Fitting a minibinder to a YdhG-like protein

An arginine on a loop of the YdhG-like domain-containing protein from Cellulomonas offers a positive charge right beside a stretch of aromatic side chains. This protein is our target, and the binder is a 78-residue minibinder that meets it with two helices.

The target sequence is: MSIDEYVAALPADQAAVATALRSRIDAGLPDAEGRMWHGHPVWLRGDDPVAGFKAFPRWVTLLLWHGSEVTEATDALTASADGTRWSLKITAPDEVDESALDGWLTQLAR

The binder starts as: GKLTKKEFEEEEDKIIEREFNRFLNLAAPVLAKNKRLVAEFGGRAKELKAEADRTIDALKKEFQRRVAAGIAALAAAN

Computed backbone of the complex, before any changes:
Amino acid sequence: MSIDEYVAALPADQAAVATALRSRIDAGLPDAEGRMWHGHPVWLRGDDPVAGFKAFPRWVTLLLWHGSEVTEATDALTASADGTRWSLKITAPDEVDESALDGWLTQLAR
Amino acid sequence: GKLTKKEFEEEEDKIIEREFNRFLNLAAPVLAKNKRLVAEFGGRAKELKAEADRTIDALKKEFQRRVAAGIAALAAAN
Repeated sequence: MSIDEYVAALPADQAAVATALRSRIDAGLPDAEGRMWHGHPVWLRGDDPVAGFKAFPRWVTLLLWHGSEVTEATDALTASADGTRWSLKITAPDEVDESALDGWLTQLAR
Repeated sequence: GKLTKKEFEEEEDKIIEREFNRFLNLAAPVLAKNKRLVAEFGGRAKELKAEADRTIDALKKEFQRRVAAGIAALAAAN
């Protein structure tokens, strides 16, 4: 299954969120390869996951594996136990803050 | 009282989110160990990646089973 096929199979709201996330991650992580990885889209540098997303029944979760490298965060971000991976729950396309996302991706691209 | 449809879905979403976060936290050290081993031993990278992939897939299946059990328990209590 490709990322295209994954997104095409989503309900409309999740597909719109996924499309926006994909567009920004592709642009913000030019050195990462986007592929299906353990059942959902992930952008990796080699074997090192950097960013990705997973669709659930009523939302899409944005995943940032190097979240500790980001100096700016929103209240909605959830950190992993070790503080390095962050996640963001997005329930509708208008919840995608493209300016914040672009900023996070710029920091992760370094 | 019984949960409304919206409230039931909200509880389902909490279970799914909790279990996905649990899966991600369990997978993290597997990925970190594999990255260290590949850096140290180089030439066995394909086998080390395959082993890590099998472990991650097993953890993913456990995540799916735990979500199903949680939702079934929620439904039985409702």

Every structure and every verdict on binding here is computed, and none is measured. Each candidate makes one or more swaps in the template, the best design so far. Swaps are always in the binder.

In helix 1, E9 rests against that arginine, target R58, and L24 against target R85. Does making E9->Q and L24->P strengthen the binder's hold? No, predicted binding gets far weaker, and no reliable placement on the target emerges. Proline cannot donate a backbone hydrogen bond, so a disrupted helix is a likely cause, though the two swaps are not separated.

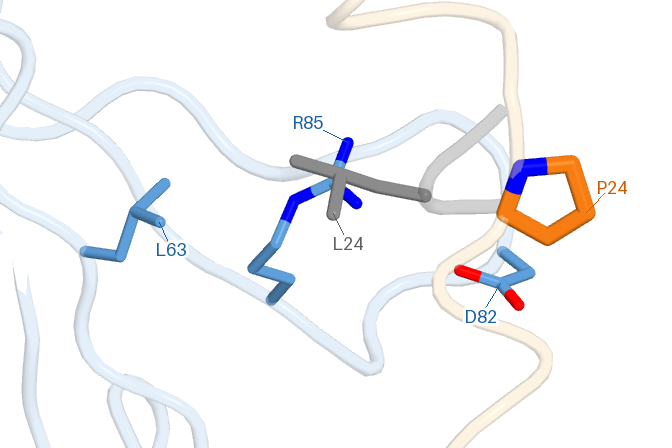
L24->P near target L63, D82 and R85, with the old side chain gray, the new one orange and target residues blue. Only one of the repeated predictions is pictured each time, with dashes for its possible hydrogen bonds; the text counts only contacts that most of the models share.

Binder F20, also in helix 1, lies against target K54, F56 and L63, one turn from L24 and its contact with target R85. Is F20->L with L24->E a neutral change for binding? No, it is predicted to be severely detrimental. The binder's position becomes uncertain, plausibly because shrinking one hydrophobic side chain and charging another spoils the helix's nonpolar face.

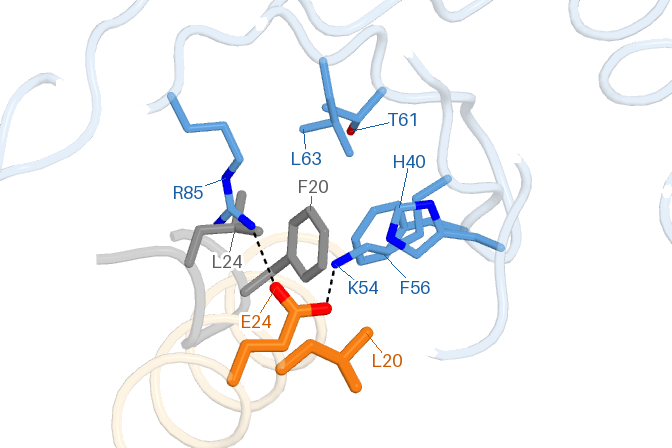
F20->L and L24->E with target H40, K54, F56, T61, L63 and R85.

From helix 2, F63 only grazes target K54 and F56. Is F63->W a help, a hindrance, or neither? A hindrance, by prediction. There is no trustworthy complex to inspect, but the larger ring may lack room.

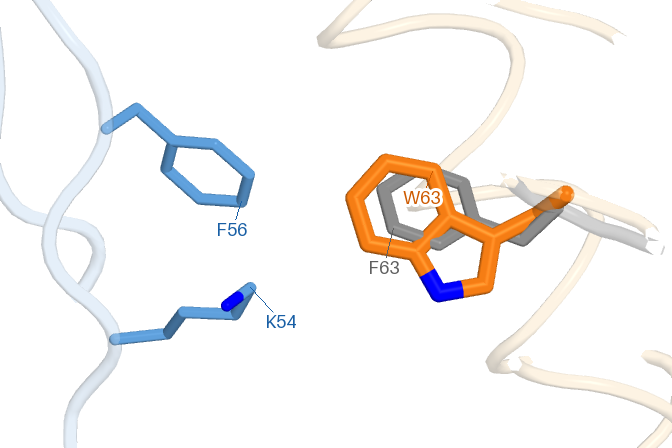
F63->W beside target K54 and F56.

D13 in helix 1 touches target R58 and W59 and forms a salt bridge with the arginine. Does D13->Y tighten the grip? No, modelled binding is much weaker, with no dependable docked arrangement. Trading a small acid for a bulky ring gives up the charge pair and may crowd the site.

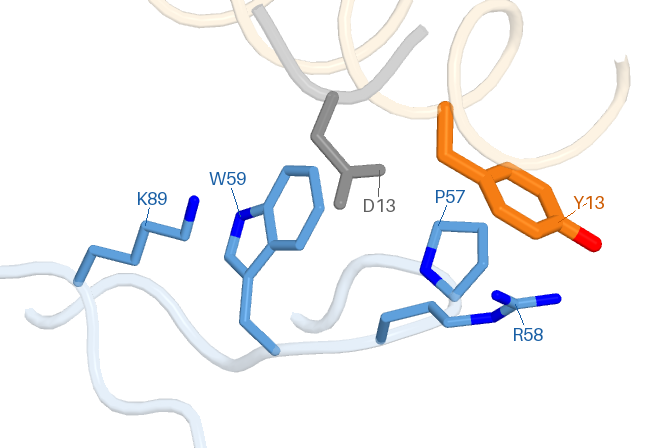
D13->Y among target P57, R58, W59 and K89.

In helix 1, I16 sits against target F56, P57 and W59, while E17 touches W59 and pairs with target K89. In helix 2, K60 hydrogen-bonds to the backbone of target H38. Are I16->L, E17->Q and K60->Y neutral together? No, they are predicted to be highly beneficial, and this candidate becomes the template.

L16 keeps the same partners, and Q17 stays on W59 without the salt bridge. Y60 lies against target H38 and G39 and hydrogen-bonds to target K54. Elsewhere, binder E9 gains a salt bridge to target R58, F20 reaches target H40, and L24 adds a backbone hydrogen bond with target R85, while binder D53 and D57 let go of H38. Helix 1 may be seated better overall, but no single swap can claim the credit.

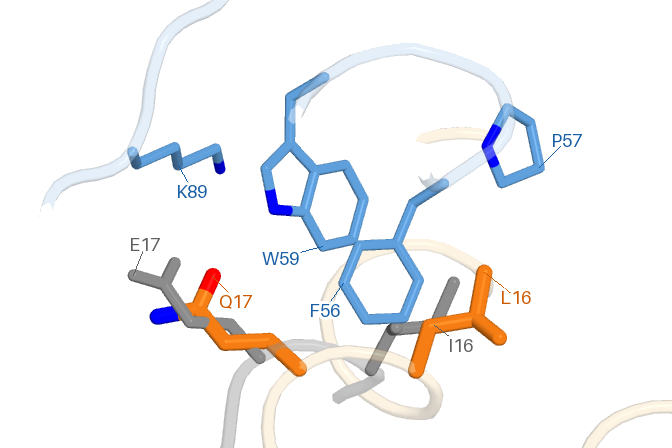
I16->L and E17->Q with target F56, P57, W59 and K89.

A52 in helix 2 has no lasting contact with the target. What is your verdict on A52->K: help, hindrance, or neither? A predicted help, and it joins the template. K52 forms a salt bridge with D47 on a target loop, while binder K49 loses its own bridge to that residue and L31 leaves target P49. Binder D53 also comes near D47, so the lysine may offset repulsion between the acids.

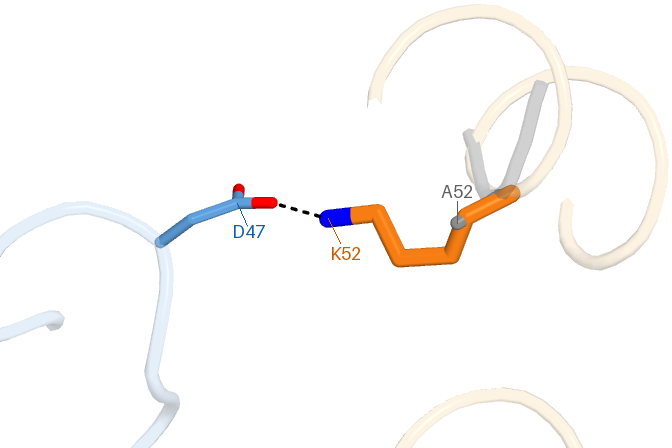
A52->K beside target D47.

Neither A27 in helix 1 nor G42 in the binder's loop steadily touches the target. Do A27->Q and G42->P strengthen the hold? Yes, predicted binding improves, and both are carried forward. Q27 leans on target W37 and hydrogen-bonds to target W65, while binder D53 and F63 settle against target H38 and K54, respectively. P42 still makes no steady contact. The glutamine offers the visible explanation, though the proline could contribute by stiffening the loop.

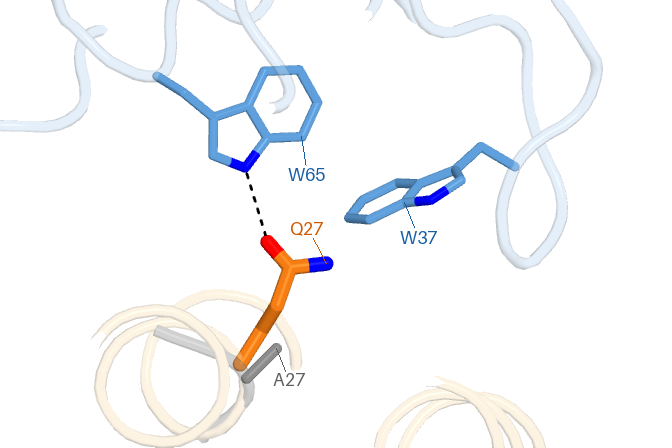
A27->Q with target W37 and W65.

L31 in helix 1 also rests on target W37. Is L31->F neutral as far as binding goes? No, it is computed to be detrimental. The ring touches more of the target, reaching W37, P49 and R85. Binder Q27 also picks up R85, and N25 bonds to the backbone of target A81. However, binder F20 loses target H40 and L24 loses R85, which suggests that accommodating the ring disturbs more useful contacts along the helix.

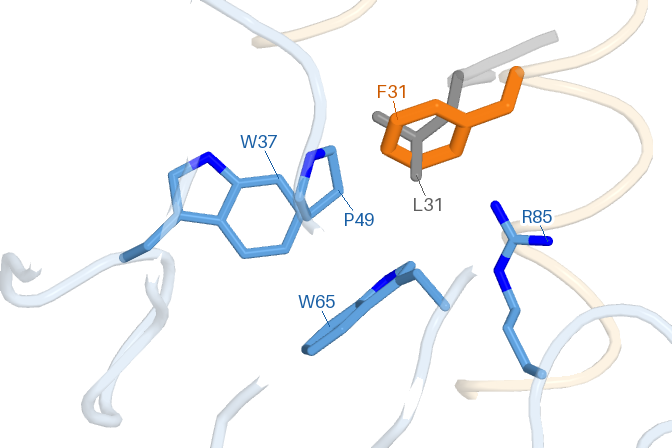
L31->F among target W37, P49, W65 and R85.

In the template, L16 meets target F56, P57 and W59, F20 meets target H40, K54, F56 and L63, and Q27 meets target W37 and W65. Would you call L16->Y, F20->M and Q27->F a help, a hindrance, or neither? A large hindrance, in the prediction. Y16 keeps its neighbors, but M20 misses H40, and F27 touches both tryptophans without the hydrogen bond. Binder L31 slips from W37 to target P49, and K52 loses its salt bridge. Any of these losses could contribute.

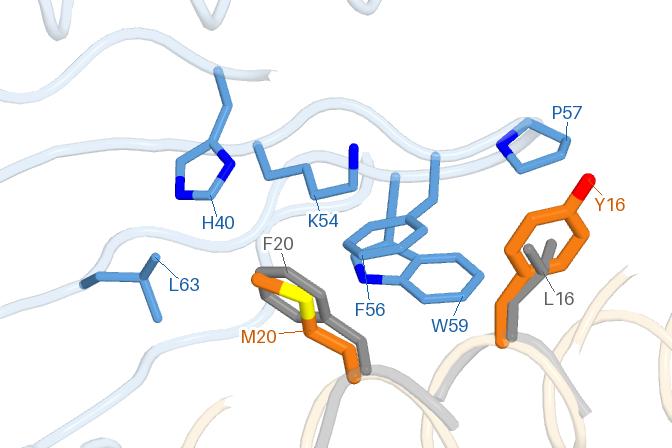
F20->M and L16->Y with target H40, K54, F56, P57, W59 and L63.

Binder Q17 touches target W59 and, in this template, hydrogen-bonds to target K89. Q27 engages target W37 and W65, and D53 in helix 2 touches and hydrogen-bonds to target H38. Do Q17->I, Q27->Y and D53->Y improve the grip? No, binding is expected to be far weaker, and the binder cannot be placed with confidence. Replacing hydrogen-bonding side chains with greasier or bulkier ones may be responsible, but the blame cannot be divided.

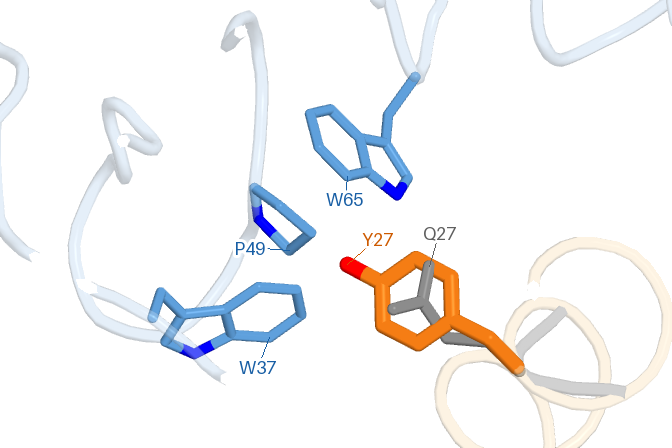
Q27->Y, laid onto the template's pose, with target W37, P49 and W65.

E12 in helix 1 forms a salt bridge with target R58, and D57 in helix 2 is again hydrogen-bonded to target H38. Is E12->Q with D57->E a neutral change? Yes, about neutral by prediction. Q12 just brushes R58, E57 keeps the hydrogen bond, and binder D53 no longer presses on H38. Binder E9 and D13 may supply enough negative charge for the arginine.

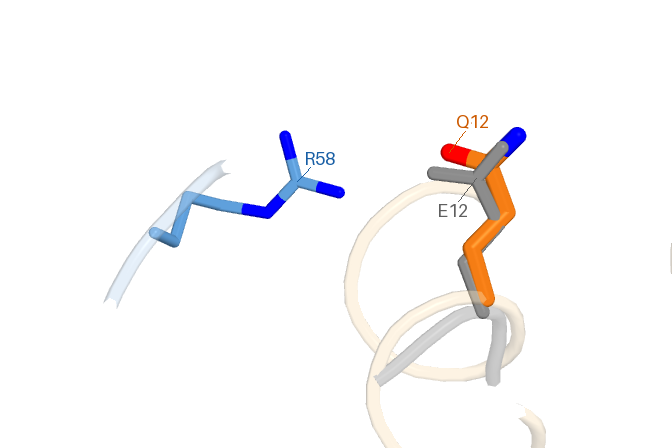
E12->Q beside target R58.

Binder D13 holds target R58 and W59, L31 rests on target W37, and K49 in helix 2 touches target D47 near the like-charged target R35. Are D13->Y, L31->Y and K49->F a help, a hindrance, or neither? A major predicted hindrance. Y13 leaves R58 and lies against W59 and target K89, both of which binder Q17 loses. Y31 only skims W37 and D47, and F49 hardly reaches D47. Since D13->Y did badly alone on the starting design, it is a likely contributor.

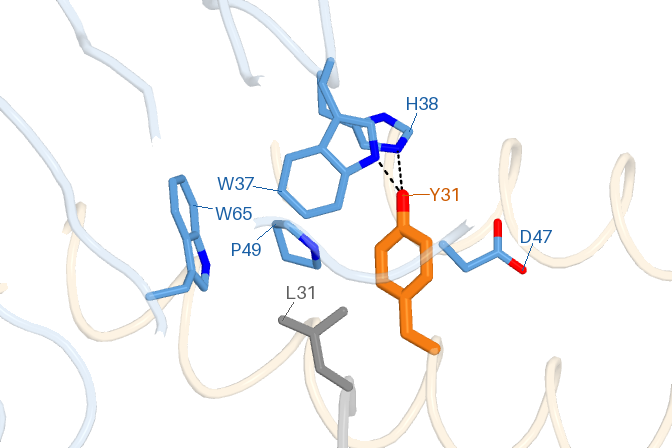
L31->Y with target W37, H38, D47, P49 and W65.

Binder K52 pairs with target D47, and Y60 contacts target H38, G39 and K54. Do K52->R and Y60->Q strengthen the hold? No, modelled binding stays roughly where it was, and the template is kept. R52 hydrogen-bonds to the backbone of D47, and Q60 retains only H38. The tyrosine's bond to K54 therefore seems dispensable, at least in this pairing.

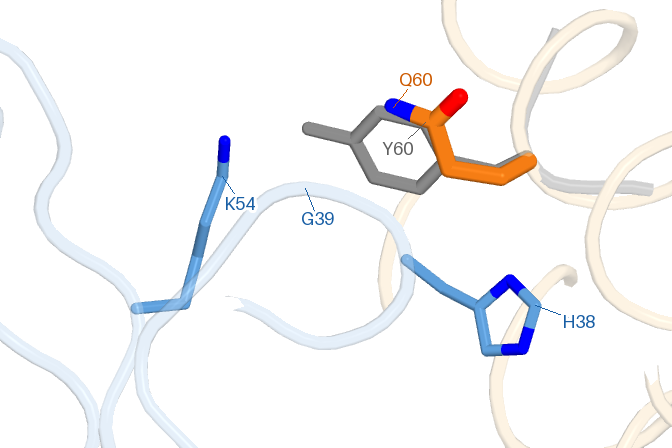
Y60->Q with target H38, G39 and K54.

Along helix 1, E9 pairs with target R58, F20 nestles among target H40, K54, F56 and L63, and L31 touches target W37. Is the combination of E9->Y, F20->H and L31->V neutral? No, it is predicted to be very detrimental. Y9 touches R58 without a salt bridge, H20 loses H40, and V31 meets target P49 instead of W37. Binder L24 also loses L63. A smaller, more polar ring probably fills the space at position 20 poorly, though the other swaps may share the cost.

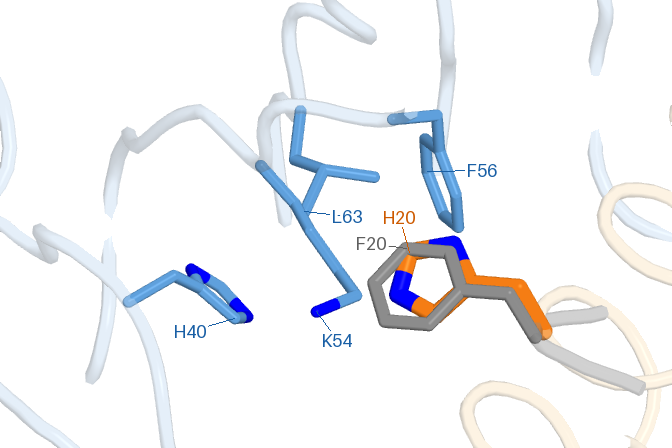
F20->H among target H40, K54, F56 and L63.

N25 in helix 1 hydrogen-bonds to target R85, and Q27 engages target W37 and W65. How would you judge N25->D with Q27->K: help, hindrance, or neither? A hindrance to predicted binding. D25 gains a salt bridge with R85, but K27 makes only glancing contact with target W37, H40 and W65, and binder K52 loses its bridge to target D47. The new charge pair apparently cannot repay those losses.

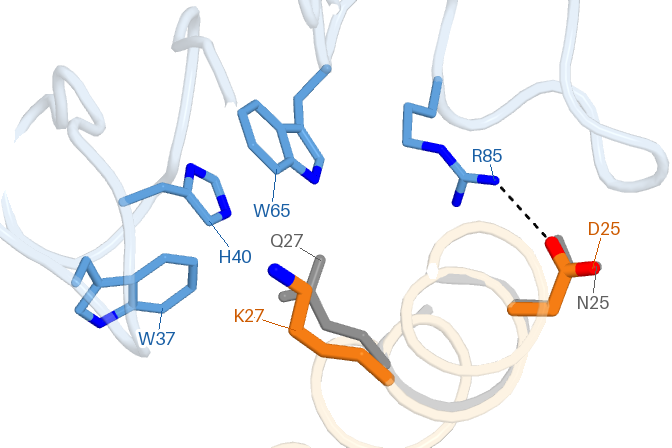
Q27->K and N25->D with target W37, H40, W65 and R85.

Binder D53 touches and hydrogen-bonds to target H38, close to the negative charge of target D47. Does D53->S strengthen the grip? No, computed binding is about the same, so the template stands. Serine scarcely reaches H38, and relief from repulsion may balance the lost contact.

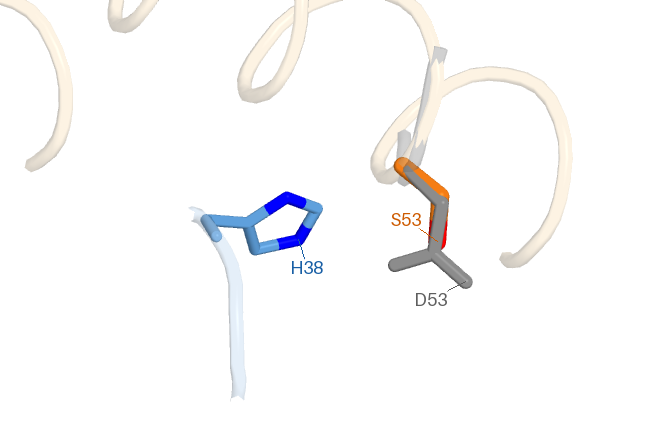
D53->S beside target H38.

Binder E9 forms a salt bridge with target R58, while Q17 touches target W59 and bonds to target K89. Are E9->Q and Q17->R neutral together? Yes, roughly neutral in the prediction, and neither is adopted. Q9 still lies against R58, and R17 against W59 despite the nearby positive charge of K89. Keeping those surfaces covered may be enough. This tolerance of E9->Q also points toward L24->P as the trouble in the first candidate.

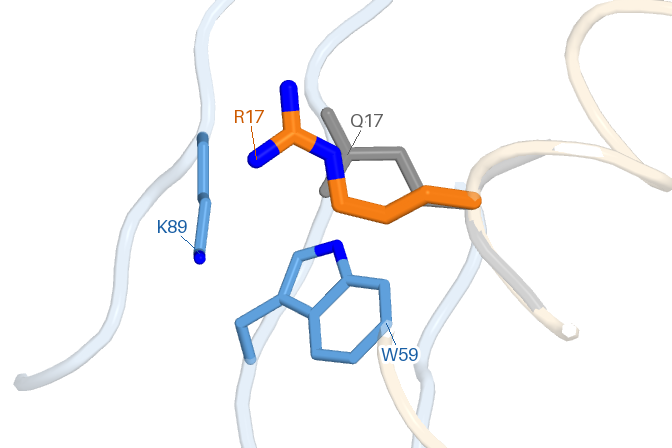
Q17->R with target W59 and K89.

The best design overall carries I16->L, E17->Q, A27->Q, G42->P, A52->K and K60->Y. It is predicted to bind far better than the start, with a confidently modelled interface.

Its sequence is: GKLTKKEFEEEEDKILQREFNRFLNLQAPVLAKNKRLVAEFPGRAKELKAEKDRTIDALYKEFQRRVAAGIAALAAAN

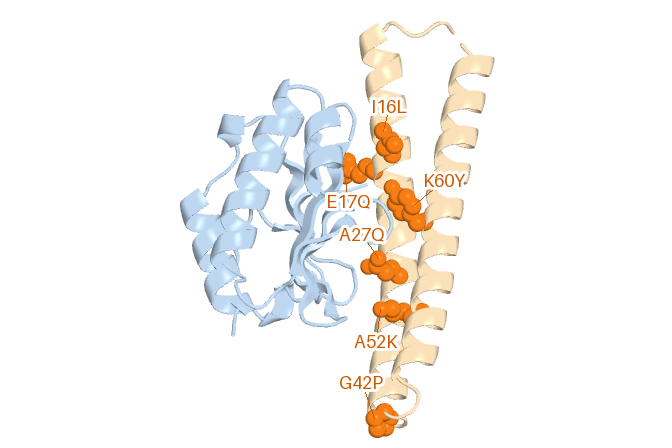
The whole final complex, with the target pale blue, the binder pale orange and side chains that differ from the start as orange spheres.

The predictions favor a hydrophobic stripe along binder helix 1: leucine at 16 against target F56, P57 and W59, phenylalanine at 20 among target H40, K54, F56 and L63, leucine at 24 against target L63 and R85, and leucine at 31 on target W37. Beside it, they favor a small acid at 13 for target R58 and a neutral amide at 27 for target W37 and W65. On helix 2, they favor a positive side chain at 52 facing target D47, with tyrosine or glutamine at 60 against target H38. Binder positions 9, 12, 17, 53 and 57 tolerate the polar alternatives seen in the neutral candidates.

Single swaps argue against tyrosine at 13, phenylalanine at 31 and tryptophan at 63. Less directly, because the swaps came in groups, the predictions also discourage replacing F20, putting proline or an acid at 24, and exchanging Q27 for an aromatic ring or a lysine.